The target is bacterial thioredoxin, a small protein that reduces disulfide bonds in other proteins. The site is a largely hydrophobic stretch of helix with its neighboring loops, and the binder is an antibody Fv.

Target sequence: MASQDVLILDAKTFDLEITKKGGGPLLVDFWAEWCGPCRIMGPIVDKVAARFKGTARVGKVDVDENQALAARYAVVSIPTLLLFKDGQVVEHLVGTTTEENLVRLIEQHNS

Starting design: VH: EVQLVESGGGLVQPGGSLRLSCAASGFTFGDGGMHWVRQAPGKGLEWVASIFLFIDSIYYADSVKGRFTISADTSKNTAYLQMNSLRAEDTAVYYCARGEIIDDIIYLPPFYWGQGTLVTVSS VL: DIQMTQSPSSLSASVGDRVTITCRASQSVMIYLAWYQQKPGKAPKLLIYSADSLQSGVPSRFSGSRSGTDFTLTISSLQPEDFATYYCQQSIKFPWTFGQGTKVEIK

In silico complex, binder last:
């Protein structure tokens, strides 16, 4: 289960977040419940969300419930983490990564 | 140098219990997953259980769920497998195994394996 | 559960031969496929992770490849120390599952 600091995104709410002015960068975790590596990434994504509360946003997209959205960004392997700044993808990570690496990437785009 | 040393195997009657230990050294114990994989005599490999210490997540094979409990004591750098209600089909060499972080990838298959401890369930 | 089916179950080969072993997953495992080598009385040794990534210290004669749900381990020129049993293993989904193994024997 995602923390309260993590946005649960579908196609509609994703589009609203992408077009929103302010709020800082948006990290999006494309995942599925059955996905072992995604379940390992979940708690890490939660920690990142808590750390950047107020300065960056973190969301999750369930690819089983949002196949068209996953296809829009060519997500063919999960987990995939996309970092958005001003509506554009600025970082693209396929597979798992560390909290430390995510923090570094977000800070690079958070001015 | 990474080392994993299993202990606690032996002969036990059906319905009995054993506790396996896996003493670990040469890495930061709390950073990764610890796994148990077994191999029945003359057979292939079967995953049994995993604990991912850094997020406190635990997973079991259906064949052992409810009977086996994986745990770890970070102060002793030791993982455990408590095996209850043992059956003849649980007879196997039990390997302790550990993944590693490479190039920031944290979800990797087991790199390091102990030499195994034999569990025999026989009346 | 995801079944991993290896072929062949065994093979005989000579030193210097090119050897291929295949592993088919019953459903997509994406890149979450590993290959292990196991010699009698020894623990498994990881050769390949993430379908085609060679583990440090493993000779370059070993390689992995993927086509959909079909995975191949190749030994380009078999050496005496390569006679062993080989297993594939998926990690996309719990329970983790192994193939049944492929025994490579000296001819």
């Amino acid at each position: 289960m995602a923390s309260q600091d993590v946005l649960i995104l579908d196609a509609k709410t994703f589009d609203l977040e992408i077009t929103k002015k302010g709020g800082g960068p948006l990290l999006v975790d494309f995942w599925a419940e059955w996905c072992g590596p995604c379940r390992i990434m979940g708690p890490i994504v939660d920690k990142v969300a808590a750390r950047f509360k107020g300065t960056a946003r973190v969301g999750k997209v369930d690819v089983d419930e949002n196949q068209a959205l996953a296809a829009r960004y060519a997500v063919v392997s999960i987990p995939t983490l996309l970092l958005f700044k001003d509506g554009q993808v600025v970082e693209h990570l396929v597979g798992t990564t560390t909290e430390e690496n995510l923090v570094r990437l977000i800070e690079q785009h958070n001015s | 140098e990474v080392q994993l040393v299993e202990s606690g195997g032996g002969l036990v009657q059906p319905g009995g219990s054993l506790r396996l230990s896996c003493a670990a050294s040469g890495f930061t114990f709390g950073d990764g997953g610890m796994h148990w994989v077994r191999q029945a005599p003359g057979k292939g490999l079967e995953w049994v259980a995993s604990i991912f210490l850094f997020i406190d997540s635990i997973y079991y094979a259906d064949s052992v769920k409810g009977r086996f409990t994986i745990s770890a004591d970070t102060s002793k750098n030791t993982a455990y497998l408590q095996m209850n209600s043992l059956r003849a089909e649980d007879t196997a060499v039990y390997y302790c195994a550990r993944g590693e972080i490479i190039d920031d990838i944290i979800y990797l298959p087991p790199f390091y394996w102990g030499q195994g401890t034999l569990v025999t369930v026989s009346s | 559960d995801i079944q991993m089916t290896q072929s062949p179950s065994s093979l005989s080969a000579s030193v210097g031969d090119r050897v291929t072993i295949t592993c088919r997953a019953s459903q997509s495992v994406m890149i979450y496929l590993a290959w292990y080598q196991q010699k009698p009385g020894k623990a498994p040794k990881l050769l390949i992770y993430s379908a085609d990534s060679l583990q440090s210290g493993v000779p370059s004669r070993f390689s992995g490849s993927r086509s959909g749900t079909d995975f191949t381990l190749t030994i380009s020129s078999l050496q005496p120390e390569d006679f062993a049993t080989y297993y594939c293993q998926q990690s996309i989904k719990f329970p983790w599952t192994f193939g049944q193994g492929t025994k490579v024997e000296i001819k």

Residues are numbered sequentially along each chain, not by an antibody scheme. All structures and effects here are computed predictions, and real binding may differ.

At the start, heavy-chain F52, F54 and I55 gather around I40 on the target helix, while heavy-chain I106 and Y107 meet the target loop carrying T96. Light-chain M30, Y32, I92 and F94 cover the adjoining patch, formed by target W34, G36, P37, S77 and I78. Each candidate is built from the best design so far, called the parent, and compared with it.

What happens with heavy-chain F52→L/F54→V? Predicted binding is greatly reduced, and the starting design remains the parent. Both CDR-H2 phenylalanines rest against target I40, whereas the candidate cannot be placed reliably on the target. Leucine and valine keep the hydrophobic character, so ring size or shape may matter at one or both positions.

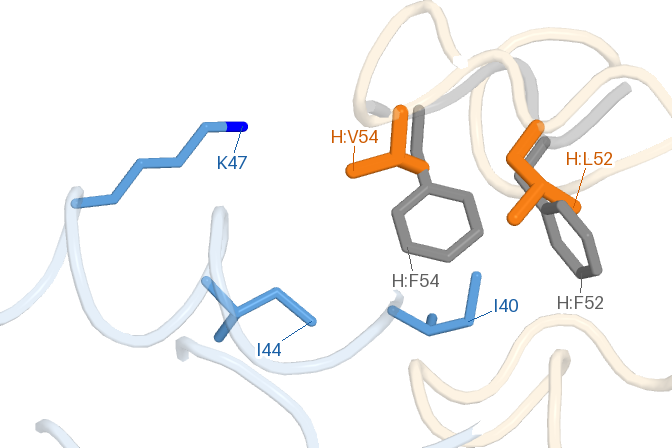
Heavy-chain F52→L/F54→V overlaid on the parent's pose near target I40, I44 and K47, with old side chains in gray, new ones in orange and target residues in blue. Each close-up shows one of several predicted models, with close polar atoms joined by dashes; the text follows the consensus of the predictions, so the two can differ.

How does light-chain S91→K/K93→Y fare in CDR-L3? This candidate is a far poorer predicted binder and is dropped. In the parent, light-chain S91 only grazes target P37, and light-chain K93 brushes target W34 and G36. The candidate has no trustworthy pose, and such faint contacts do little to explain why. A long, charged lysine may not fit where serine sits, though the tyrosine could also be responsible.

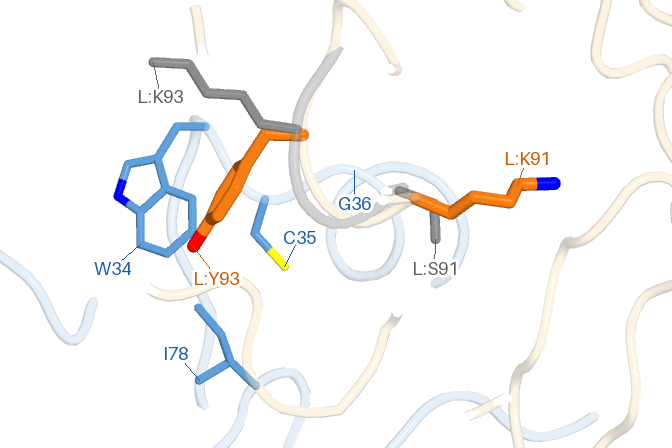
Light-chain S91→K/K93→Y overlaid on the parent's pose, with target W34, C35, G36 and I78.

What follows from heavy-chain L108→F/light-chain I92→V? The modelled interface improves, and this candidate becomes the parent. Heavy-chain L108 in CDR-H3 makes no lasting contact, but phenylalanine reaches target P37, I40 and T96, a surface suited to a nonpolar ring. Light-chain V92 gives up target P37 while keeping W34 and the backbone hydrogen bond with G36.

The neighbors adjust too. Heavy-chain D104 gains a salt bridge with target R104, the hydrogen bond from heavy-chain I106 to target T96 now joins the two backbones, and heavy-chain Y107 leaves target G36 and P37. The gain cannot be assigned to either replacement alone.

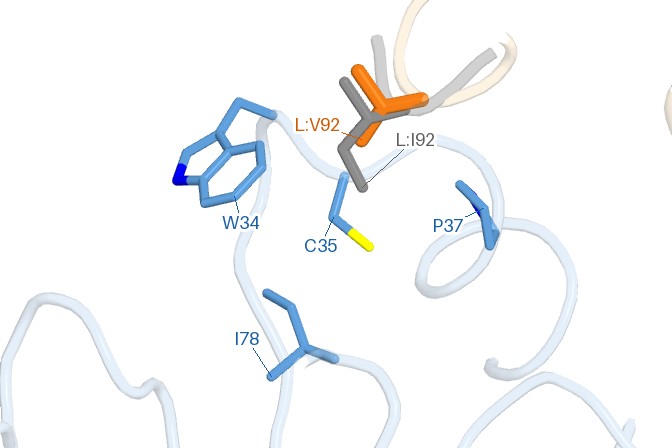
Light-chain I92→V beside target W34, C35, P37 and I78.

What is the effect of heavy-chain F54→V/I106→T? The pair is predicted to diminish binding sharply and is not kept. In the parent, heavy-chain F54 covers target I40 and I44, and heavy-chain I106 lies along target T96, T97 and T98, bonded to the T96 backbone. No dependable binding mode remains after the change. Both side chains shrink and one becomes polar, so lost packing is a plausible cause.

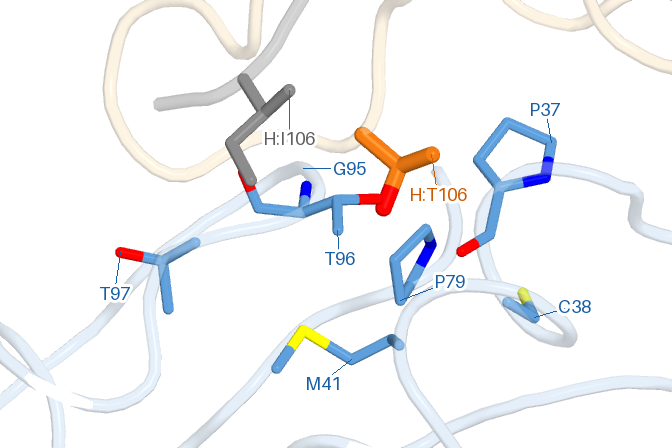
Heavy-chain I106→T superimposed on the parent's pose, with target residues including P37, G95, T96 and T97.

And if the same positions take heavy-chain F54→H/I106→K? This candidate also underperforms badly in silico, leaving the parent in place. With no credible pose, the fate of the contacts on the target helix and loop cannot be read. Histidine keeps a ring and lysine has a long carbon chain, but both are much more polar than what they replace. Bulk alone therefore seems insufficient at one or both positions.

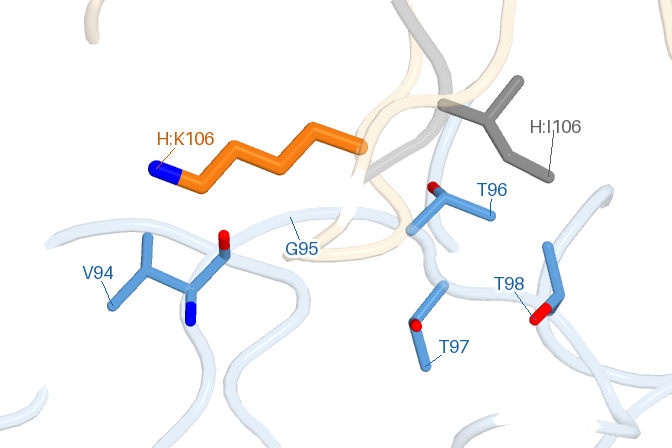
Heavy-chain I106→K laid onto the parent's pose beside target V94 through T98.

Where does heavy-chain L53→P/I55→V lead? It gives a better predicted binder, and both replacements are carried forward. Heavy-chain position 53 has no persistent target contact as either leucine or proline. Heavy-chain V55, although smaller than isoleucine, keeps target I40 and P43 and adds I44, while heavy-chain Y59 gains contact with target I40. Proline restricts the backbone and might help seat CDR-H2 on the helix, but its effect cannot be separated from that of the valine.

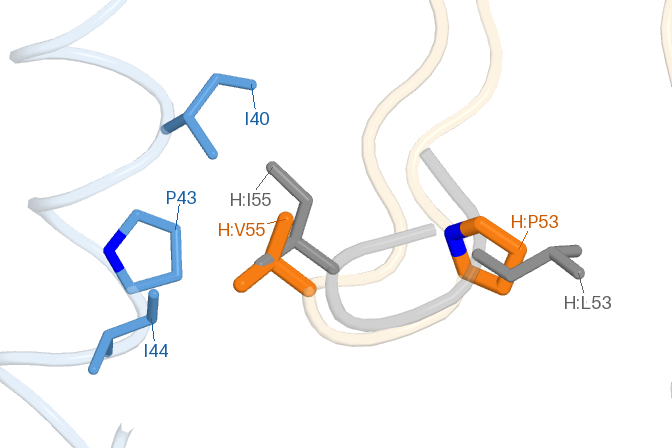
Heavy-chain L53→P/I55→V with target I40, P43 and I44.

What comes of heavy-chain G32→Y/light-chain V92→L? Predicted binding is improved, making this the new parent. Light-chain L92 retains target W34 and the backbone bond with G36, and it also reaches target C35, whose sulfur is a comfortable neighbor for a hydrocarbon side chain. Heavy-chain position 32 in CDR-H1 makes no stable contact before or after. The added packing is the visible change, yet an indirect effect of replacing a flexible glycine is also possible.

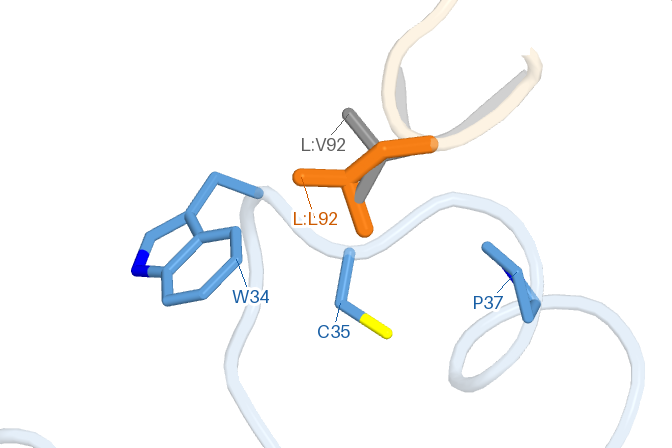
Light-chain V92→L next to target W34, C35 and P37.

How does the design respond to heavy-chain D104→Y/light-chain Y32→R? The modelled interface deteriorates severely, so the parent stays. Heavy-chain D104 forms a salt bridge with target R104, touches N101 and makes a backbone hydrogen bond to T97. Light-chain Y32 leans on target P37 and hydrogen-bonds to the backbone of I78. The candidate finds no convincing pose, perhaps because one replacement removes the charge that pairs with target R104 and the other removes a ring that suits proline.

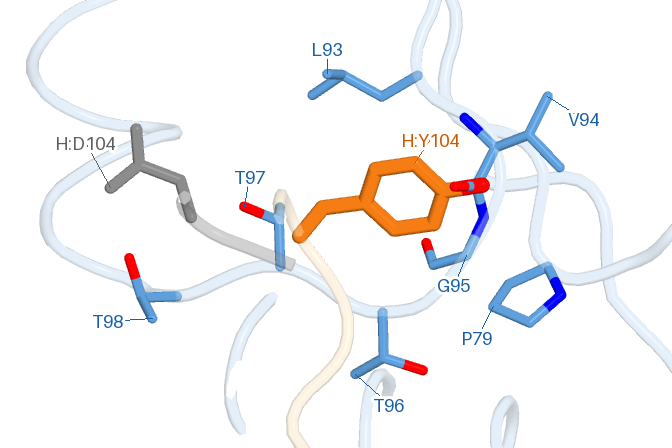
Heavy-chain D104→Y overlaid on the parent's pose, with target P79 and L93 through T98.

What about light-chain M30→F/L92→V? Predicted binding is reduced by a wide margin, and the candidate is set aside. In the parent, light-chain M30 in CDR-L1 lies against target S77 and I78, and light-chain L92 against target W34 and C35. The new complex is too uncertain to show what replaces these contacts. Since an earlier parent carries light-chain V92, suspicion falls on the phenylalanine or on the combination.

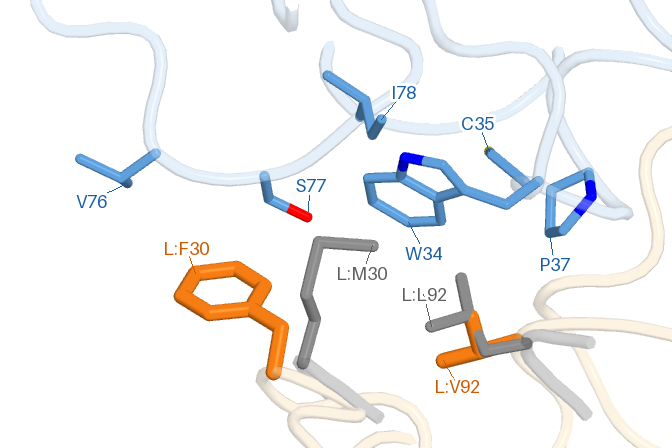
Light-chain M30→F/L92→V superimposed on the parent's pose near target W34, C35, P37, V76, S77 and I78.

What does heavy-chain F108→L/light-chain M30→F do? It yields a poorer predicted binder, and neither replacement is kept. Light-chain F30 does fit here, adding target W34 and V76 to S77 and I78. Heavy-chain L108, however, lets go of target P37, I40 and T96, and heavy-chain Y107 returns to target G36 and P37. Heavy-chain F54 also loses target I44 and a backbone hydrogen bond to K47, and heavy-chain Y59 loses target I40. Losses along the helix may outweigh the extra loop contacts.

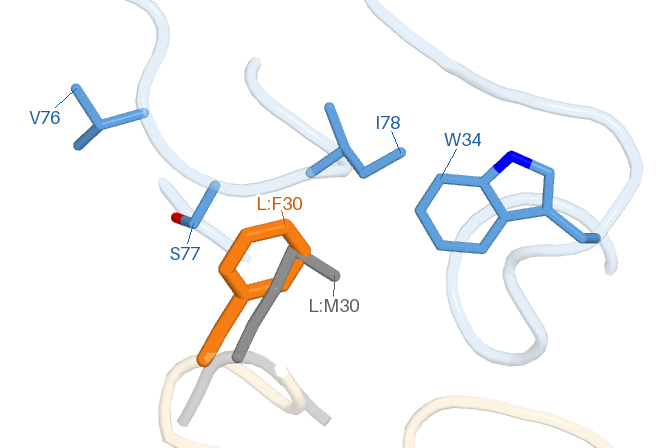
Light-chain M30→F among target W34, V76, S77 and I78.

How does heavy-chain F54→L/Y59→A compare? It underperforms heavily in silico and is discarded. Both original rings touch target I40, and heavy-chain F54 also meets target I44 and K47. Without them, no reliable placement emerges. Every candidate so far that replaces heavy-chain F54 fares much worse, which suggests that this ring matters, although each carries another replacement too.

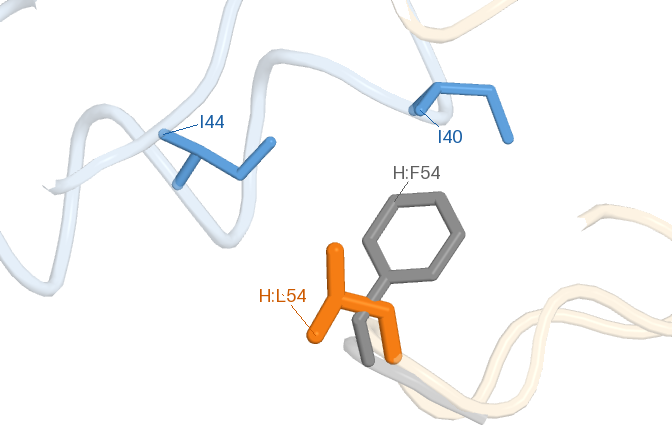
Heavy-chain F54→L with target I40 and I44.

What results from heavy-chain S57→E/light-chain L92→V? Predicted binding is essentially unchanged, and the parent is retained. Heavy-chain S57 only skims target I40, whereas glutamate settles against it, presumably through its carbon stem. Light-chain V92 loses target C35 but keeps W34 and the backbone bond with G36. Either both changes matter little or they offset each other.

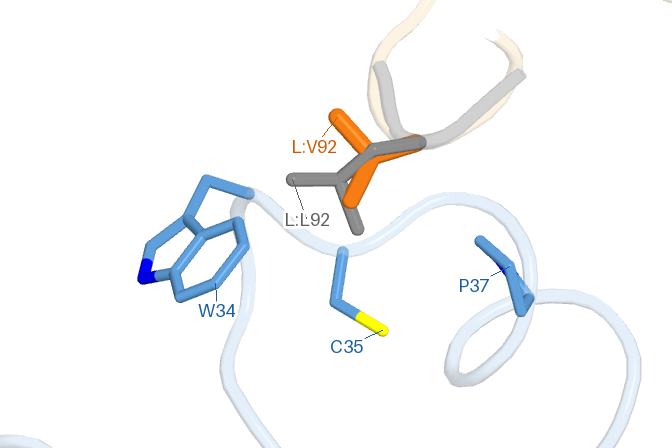
Light-chain L92→V beside target W34, C35 and P37.

Does heavy-chain Y59→F/light-chain L92→I alter the picture? The candidate performs about as well in silico as the parent, which stays. Heavy-chain F59 keeps target I40 and adds R39, so the tyrosine hydroxyl appears dispensable. Light-chain I92 trades target C35 for P37 while preserving W34 and the G36 bond. A bond between backbones needs no particular side chain, which may help explain the tolerance at this position.

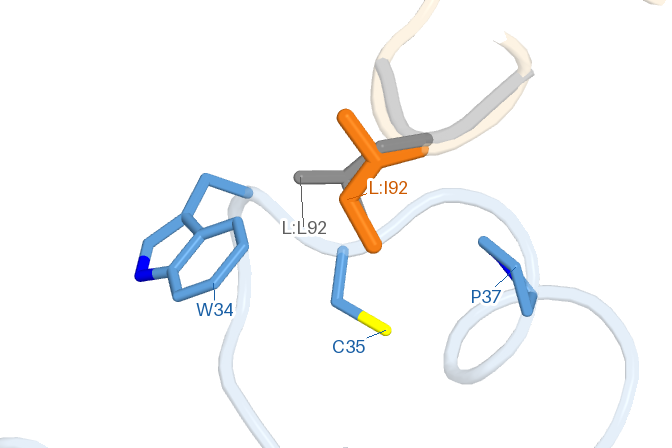
Light-chain L92→I near target W34, C35 and P37.

What happens on making heavy-chain F52→Y/F108→E? The modelled interface holds about level, and the replacements are not adopted. Heavy-chain Y52 keeps a ring on target I40. Heavy-chain E108 retains target P37 but loses I40 and T96, and heavy-chain V55 also slips off target I40. The contacts do not explain why these losses cost so little, but the result warns against treating a ring at heavy-chain 108 as essential.

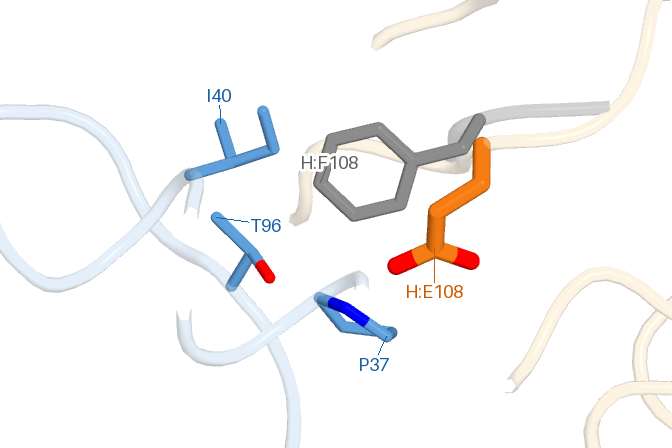
Heavy-chain F108→E with target P37, I40 and T96.

The best design overall carries heavy-chain G32→Y/L53→P/I55→V/L108→F and light-chain I92→L. It is a far better predicted binder than the starting design, and its interface is modelled with confidence.

Final design: VH: EVQLVESGGGLVQPGGSLRLSCAASGFTFGDYGMHWVRQAPGKGLEWVASIFPFVDSIYYADSVKGRFTISADTSKNTAYLQMNSLRAEDTAVYYCARGEIIDDIIYFPPFYWGQGTLVTVSS VL: DIQMTQSPSSLSASVGDRVTITCRASQSVMIYLAWYQQKPGKAPKLLIYSADSLQSGVPSRFSGSRSGTDFTLTISSLQPEDFATYYCQQSLKFPWTFGQGTKVEIK

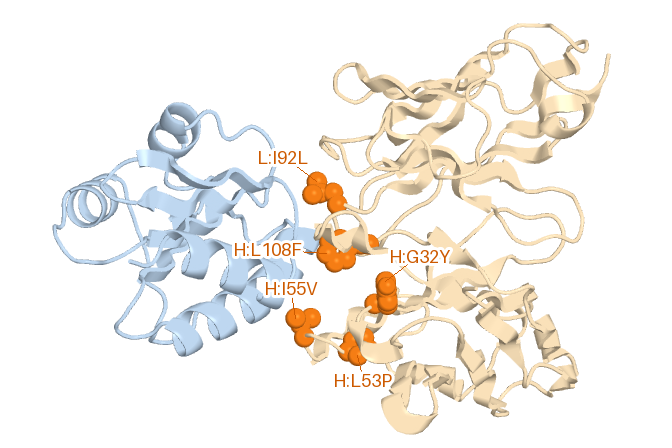
The whole final complex, with the target in pale blue, the binder in pale orange and side chains that differ from the start as orange spheres.

Against this target, the predictions favor hydrophobic cover over I40, P43 and I44 of the helix. That means phenylalanine at heavy-chain 54, phenylalanine or tyrosine at heavy-chain 52 and 59, and heavy-chain V55 together with P53. Heavy-chain F108 extends the cover to target P37 and T96. Designs with it outrank their counterparts with leucine, though glutamate is tolerated alongside heavy-chain Y52.

Around that core, the predictions favor a nonpolar heavy-chain I106 along target T96 to T98, an acidic heavy-chain D104 facing target R104, and an aromatic, hydrogen-bonding light-chain Y32 at target P37 and I78. They also favor a flexible methionine at light-chain 30 and an aliphatic residue at light-chain 92, touching target W34 with its backbone bonded to G36.

They argue against exchanging the CDR-H2 rings for smaller side chains, making heavy-chain 106 polar, replacing heavy-chain D104 and light-chain Y32 together, or introducing light-chain F30 or the light-chain K91 and Y93 pair. Because all replacements come in pairs, these preferences are firmer for the combinations than for any single residue.